An isoleucine on a loop of the target, a DUF4258 domain-containing protein from an unclassified Synechocystis, draws side chains from several helices of a 94-residue minibinder. The structures described here, and every shift in binding, come from computation and not from experiment.

Target sequence: MGKQSTLNQLIQQDANIIPSETITSFNSYKDDNHLQRRQQQRAINTAMIQVALTYGQQDYSHGSVRFTLTDRLLRQSPYAKMTDALRGLRVICQPTITNTQIVTAYWHHQTKQRAR

Starting binder: MEEKALRIMEAGLTIASFFEKRDFFREYIAFKAREAGVPGPEEVAEEKLREIEDKAEEFEAEGSPEKDENFHAWLNFFLFKLFAALERYKEANQ

Backbone model:
Amino acid sequence: MGKQSTLNQLIQQDANIIPSETITSFNSYKDDNHLQRRQQQRAINTAMIQVALTYGQQDYSHGSVRFTLTDRLLRQSPYAKMTDALRGLRVICQPTITNTQIVTAYWHHQTKQRAR
Amino acid sequence: MEEKALRIMEAGLTIASFFEKRDFFREYIAFKAREAGVPGPEEVAEEKLREIEDKAEEFEAEGSPEKDENFHAWLNFFLFKLFAALERYKEANQ
């Protein structure tokens, strides 16, 4: 069973997961570095973002929220067996009371968000 | 009620203005809880309001120049999660 299929199954069983239909404006970016970034980074999809919004460490700055998937939080979540696939994901968004607009999502270079 | 809540949150809520509008938020949360069919919707609203007030005090004590913007973003996400959970409860009990 592939990693994406396992992730989708875990999400289906997770009563706490942020619903995908409430996530807006996450689209593929169209900057000059798009192809180069895909060659250097794992693709980020909506399912991964749902996990980050539900279980990520929250940091607030400039009226936005940053969610970071750390090893510790992943091990405490239903996604512990997906830690290698999910660690270091960062999502910056601007939530409303009905949905969440994704500003950006990326992999933190060192995956070391344990420092508080 | 939802339209008014959206306007309040779009206009840039501050910690001070949240406390000025405390009764509106209590009524709004109670309405959402009642619509979902949870028992004790007024008690749920008071519990959630205390959580919001505690967080507002935390941002105030931290004293960042961004405290109002950060509280606003936090409250948006808090209410978003709360209302999603209430919708799940409603669906589970239909």

That isoleucine is I97. In the starting model, binder residues L6, Y28, L79 and F80 lie against it, and N76 hydrogen-bonds to its backbone. The binder's fourth helix supplies most of the interface, running from the target's Y60 and the turn at H62 and G63, past F67 and P95, to I18 and A15. Each step makes one mutation in the reference, meaning the best binder so far, which is initially the starting design.

## Step 1: E66N

E66N is a poorer predicted binder than the reference. From a binder loop, E66 rests against the target's H62 and hydrogen-bonds to both its side chain and its backbone. The shorter, neutral asparagine only grazes H62, suggesting that glutamate's reach or charge matters. Farther off, binder F80 picks up the target's T100, while N76 loses its bond to the target's I97 backbone.

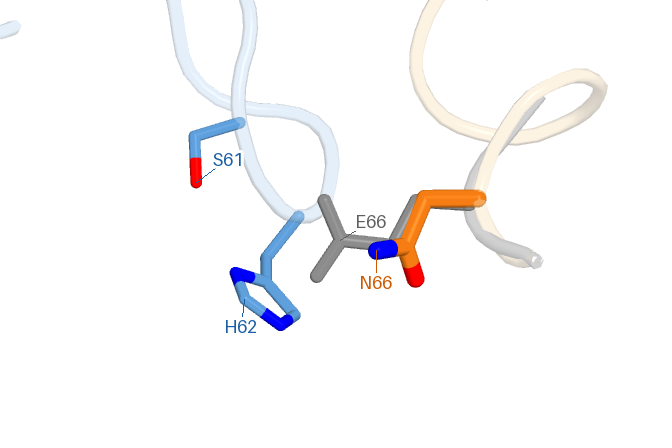
E66N beside the target's S61 and H62, with the old side chain in gray, the new one in orange and target residues in blue. Each close-up shows one of several predicted models, with close polar atoms joined by dashes; the text follows the consensus of the predictions, so the two can differ.

## Step 2: L79I

With L79I, the modelled interaction gets weaker. Both side chains, on the fourth helix, touch the target's I97, but the nearby bond from binder N76 to the I97 backbone disappears. Isoleucine branches closer to the main chain than leucine, and that difference in shape may nudge the target loop out of position.

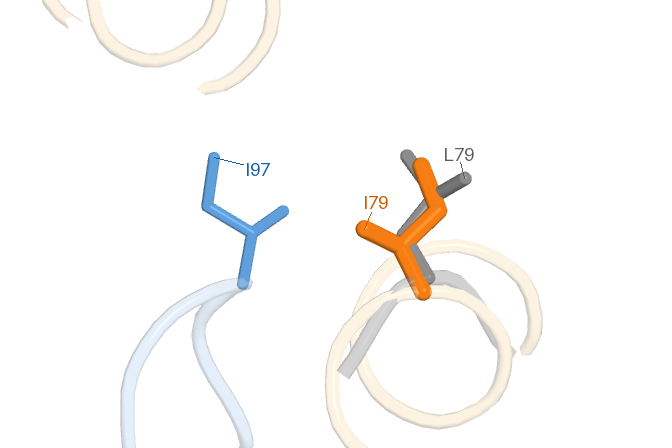
L79I and the target's I97.

## Step 3: N70Y

N70Y scores far below the reference. Near the start of the fourth helix, N70 lies against the target's Y60 and hydrogen-bonds to the backbone of S61, H62 and G63. Tyrosine keeps only the Y60 contact, and binder A73 loses touch with that ring. New contacts from binder F59, F77 and K81 do not compensate, probably because none replaces the amide's hold on the turn.

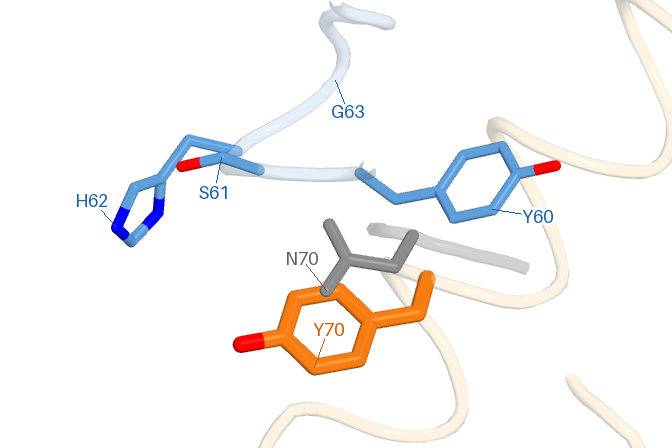
N70Y with target residues Y60, S61, H62 and G63.

## Step 4: F80T

F80T leaves predicted binding about the same, so the reference stands. Midway along the fourth helix, F80 spreads over the target's I18, T22, I97, T98 and N99. Threonine retains T22 and N99 and adds hydrogen bonds to the backbone of T96 and I97, while neighbouring contacts rearrange. Polar bonding appears to offset the lost ring, so this position need not be aromatic.

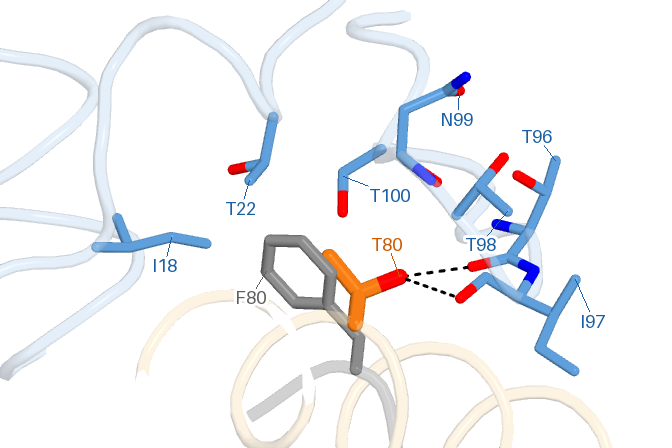
F80T among the target's I18, T22 and loop residues T96 to T100.

## Step 5: N70S

Predicted binding is much weaker with N70S. Serine makes none of asparagine's bonds to the backbone of the target's S61, H62 and G63, and it hardly reaches Y60. With the rest of the interface unchanged, the loss looks local: a hydroxyl can hydrogen-bond, but this one probably sits on too short a side chain.

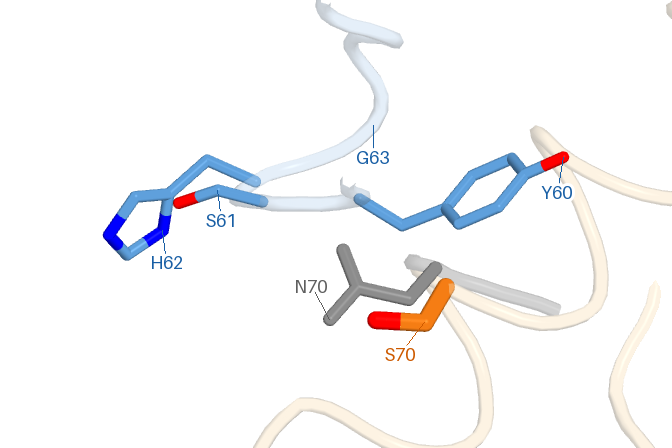
N70S facing the target's Y60 and the S61 to G63 turn.

## Step 6: A73H

A73H is a far poorer predicted binder. A73, a helical turn beyond N70, fits against the target's Y60 and G63. With histidine there, the binder cannot be placed reliably on the target, so there are no new contacts to interpret. Glycine lets a helix approach very closely, and the likely problem is that a ring has no room in the gap.

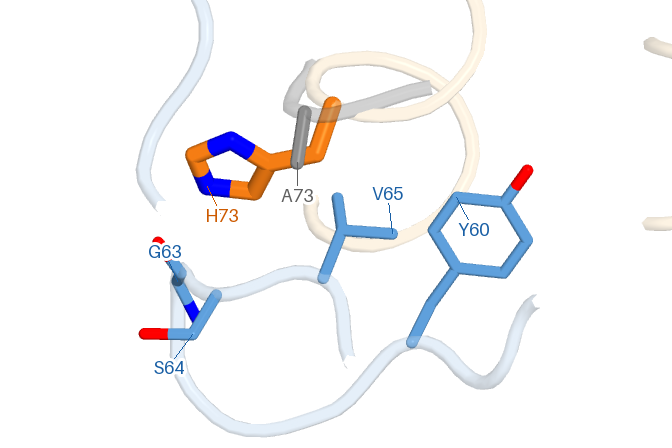
A73H near the target's Y60, G63, S64 and V65.

## Step 7: N70V

The modelled interaction gets much weaker with N70V. Valine still meets the target's Y60, but its hydrocarbon side chain cannot reproduce asparagine's bonds to the turn backbone. Binder F77 also slips away from the target's Q58. As with tyrosine, contact with Y60 alone seems insufficient at this position.

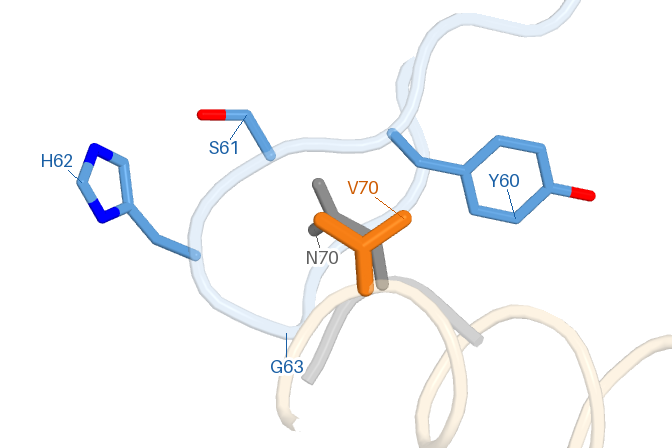
N70V alongside target residues Y60 to G63.

## Step 8: L79Y

L79Y scores below the reference. Tyrosine takes over leucine's contact with the target's I97, and binder F59 gains one with the target's Y60, but the bond from binder N76 to the I97 backbone again drops out. A larger ring, like a differently branched chain, may keep the loop from seating as it does against leucine.

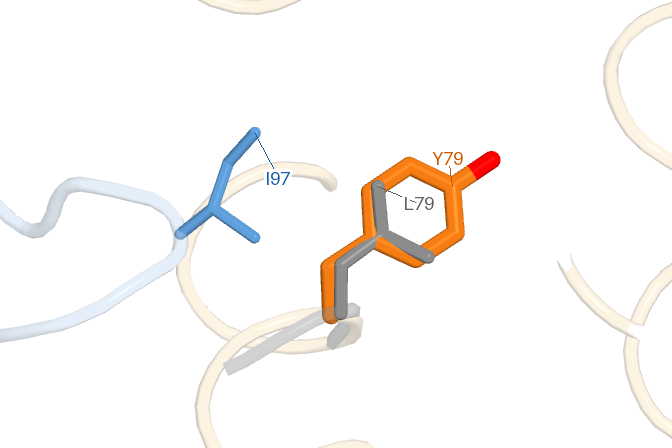
L79Y next to the target's I97.

## Step 9: L79E

L79E makes predicted binding much weaker. Glutamate still touches the target's I97, and binder E10 now contacts that residue and bonds to its backbone, while N76 loses its own bond there. All three replacements of L79 share that loss. The larger penalty here plausibly comes from putting a charge against a hydrophobic side chain, where it is poorly solvated.

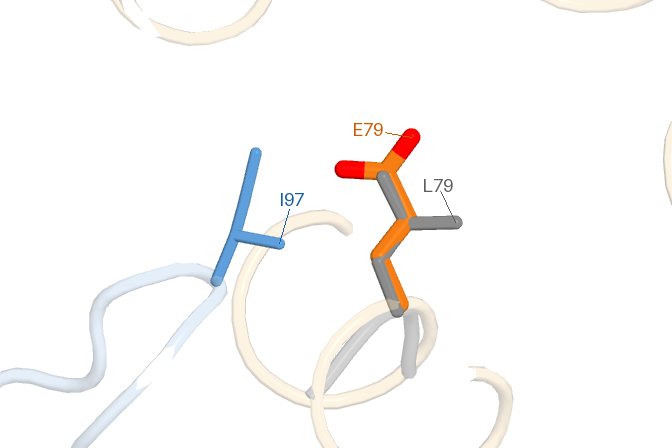
L79E against the target's I97.

## Step 10: E66P

E66P gives a weaker modelled interaction. Proline keeps the loop in contact with the target's H62 but forms neither the side-chain nor the backbone hydrogen bond of glutamate. At the target's Y60, binder F59 comes into contact and A73 drops away. Together with E66N, this suggests that position 66 earns its place by bonding to H62, beyond simply touching it.

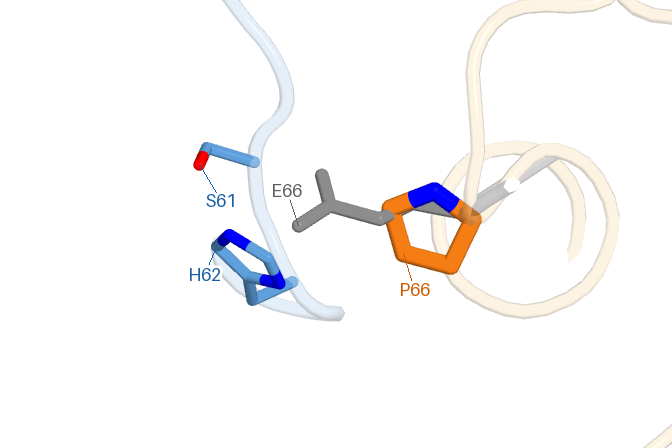
E66P with the target's S61 and H62.

## Step 11: F80N

F80N is a better predicted binder and becomes the reference. Asparagine gives up most of phenylalanine's broad contact, stays against the target's I97, and hydrogen-bonds to the backbone of T96, I97 and T98. Binder K81 and A84 now reach the target's I18 and P19 respectively, and F59 meets Y60, though F77 leaves Q58. An amide can both donate and accept hydrogen bonds and reaches farther than threonine's hydroxyl, which may be why it suits this loop better.

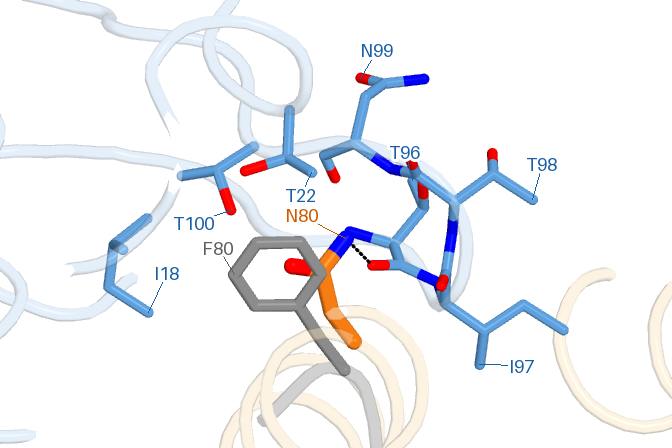
F80N with the target's I18, T22 and the loop from T96 to T100.

## Step 12: E57R

E57R scores about level with the reference and is not kept. On the binder's third helix, neither glutamate nor arginine has a consistent contact with the target, which probably explains why reversing the charge matters so little. Binder N80 loses its bond to the target's T98 backbone, hinting that this particular bond is dispensable.

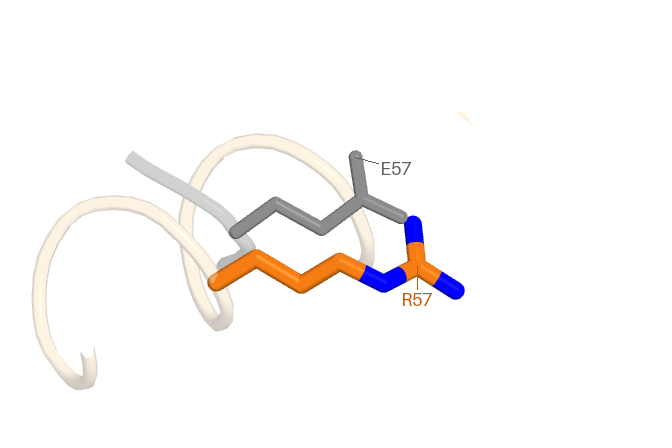
E57R, with no target residue near enough to be drawn.

## Step 13: A73F

With A73F, predicted binding is far weaker. Alanine's snug fit against the target's Y60 and G63 gives way to a complex whose arrangement is too uncertain to read. Polar histidine and nonpolar phenylalanine have the same effect, which points to bulk as the likely cause.

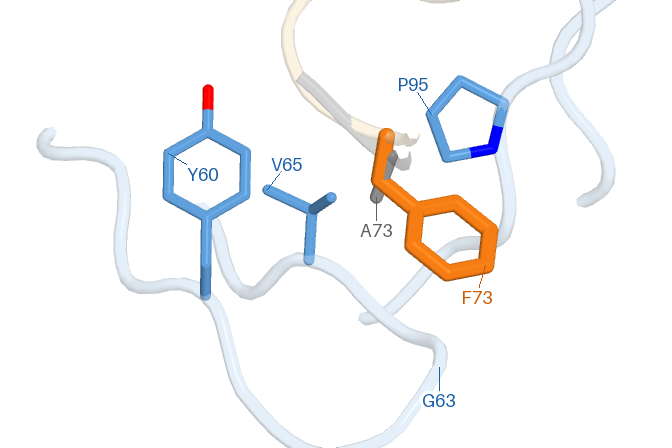
A73F near target residues Y60, G63, V65 and P95.

## Step 14: N70E

N70E falls far below the reference in predicted binding. In the current reference, N70 touches the target's Y60 and bonds to the G63 backbone. Glutamate keeps only Y60, and the disturbance spreads: binder E66 loses its contact and backbone bond with the target's H62, and A73 leaves Y60. Longer than asparagine and unable to donate a hydrogen bond, glutamate seems mismatched to the turn, and it may also repel E66.

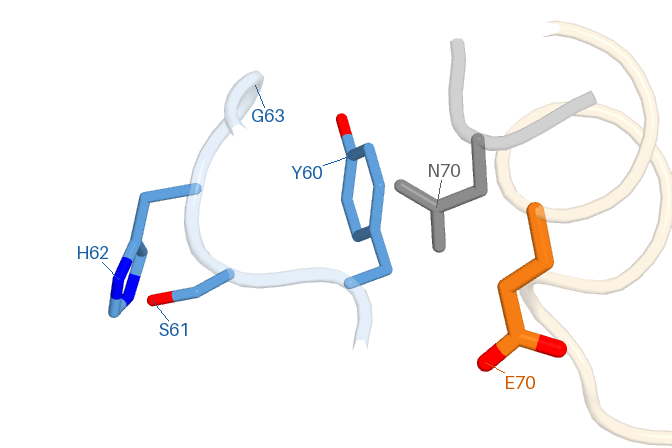
N70E at the target's Y60, S61, H62 and G63.

## Step 15: F77A

The modelled interaction becomes much weaker with F77A. From the middle of the fourth helix, F77 covers the target's I18, F67 and P95, whereas alanine reaches only P95. Binder N80 also loses its bonds to the target's I97 and T98, and A73 parts from Y60, although R88 gains A15. The ring probably both fills a hydrophobic patch and steadies the helix for its neighbours.

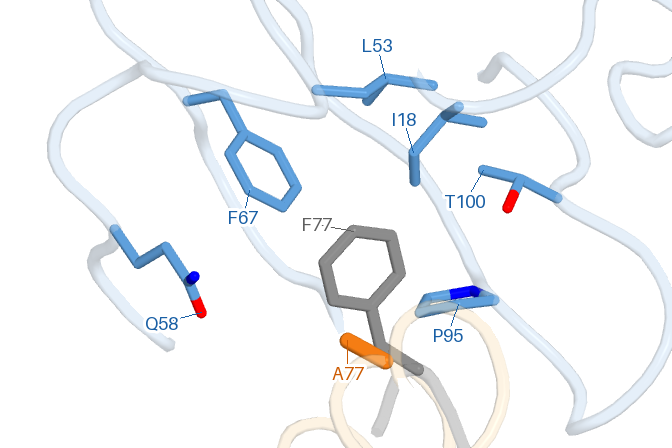
F77A amid the target's I18, L53, Q58, F67, P95 and T100.

## Step 16: A84L

A84L strengthens predicted binding and joins F80N in the reference. Farther along the fourth helix, alanine touches only the target's P19, while leucine spans I18 and P19, likely burying more nonpolar surface. Binder N70, F77 and F83 gain contacts with the target's S61, Q58 and I97 respectively. The bond from N80 to the target's T98 is lost, again suggesting that it is optional.

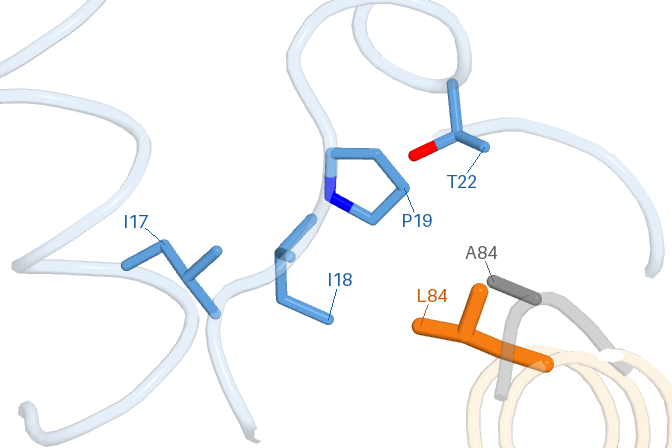
A84L beside the target's I17, I18, P19 and T22.

## Step 17: K81I

K81I is a poorer predicted binder, and lysine stays. On the fourth helix, K81 only brushes the target's I18 and T54. Isoleucine sits firmly against I18, and binder F77 and L84 gain contacts too. However, N80 loses its bond to the target's T96 backbone, F83 leaves I97 and N70 leaves S61. The extra contact may come at the price of shifting the helix, though the contacts do not settle the cause.

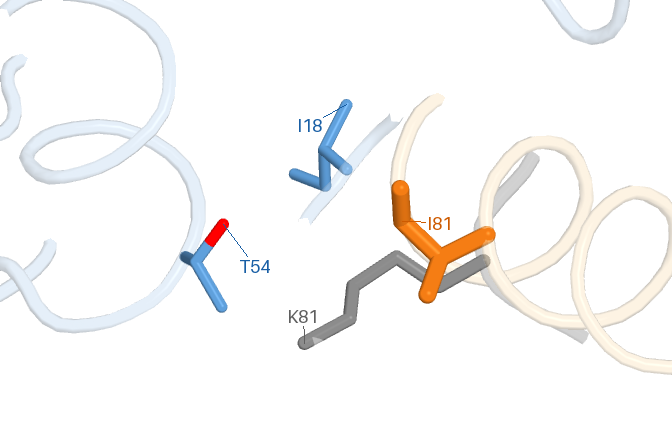
K81I with the target's I18 and T54.

## The resulting design

The best design carries F80N/A84L. It is a far better predicted binder than the start, and its interface is modelled with confidence.

Final binder: MEEKALRIMEAGLTIASFFEKRDFFREYIAFKAREAGVPGPEEVAEEKLREIEDKAEEFEAEGSPEKDENFHAWLNFFLNKLFLALERYKEANQ

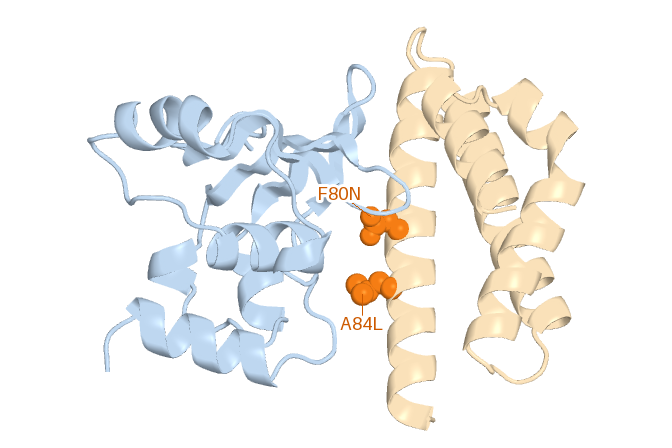
The whole final complex, with the target in pale blue, the binder in pale orange and the side chains that differ from the start as orange spheres.

## What the target favors

The predictions favor a helix held by hydrogen bonds to target backbone at two places, with hydrophobic contact between and beyond them. At the target's S61 to G63 turn, they favor asparagine at binder position 70 and glutamate at 66 to engage H62. Position 73 should stay small, as alanine, against the target's Y60 and G63. Binder F59 and W74 also flank Y60, but their contributions are untested.

At the target's I97 loop, the predictions favor asparagine at binder position 80, bonding to the T96 and I97 backbone, and leucine at 79 against the I97 side chain. Binder N76 is never mutated, but several weaker predicted binders lose its bond to I97. The favored hydrophobic residues are phenylalanine at 77, over the target's F67 and P95, and leucine at 84, over I18 and P19.

The changes to avoid, by these predictions, are rings at 73, negative charge at 70 or 79, alanine at 77, and any replacement at 66 or 70 that gives up the hydrogen bonds. Added hydrophobic contact, as with isoleucine at 81, is not expected to help when it costs the binder part of its hold on the target's I97 loop.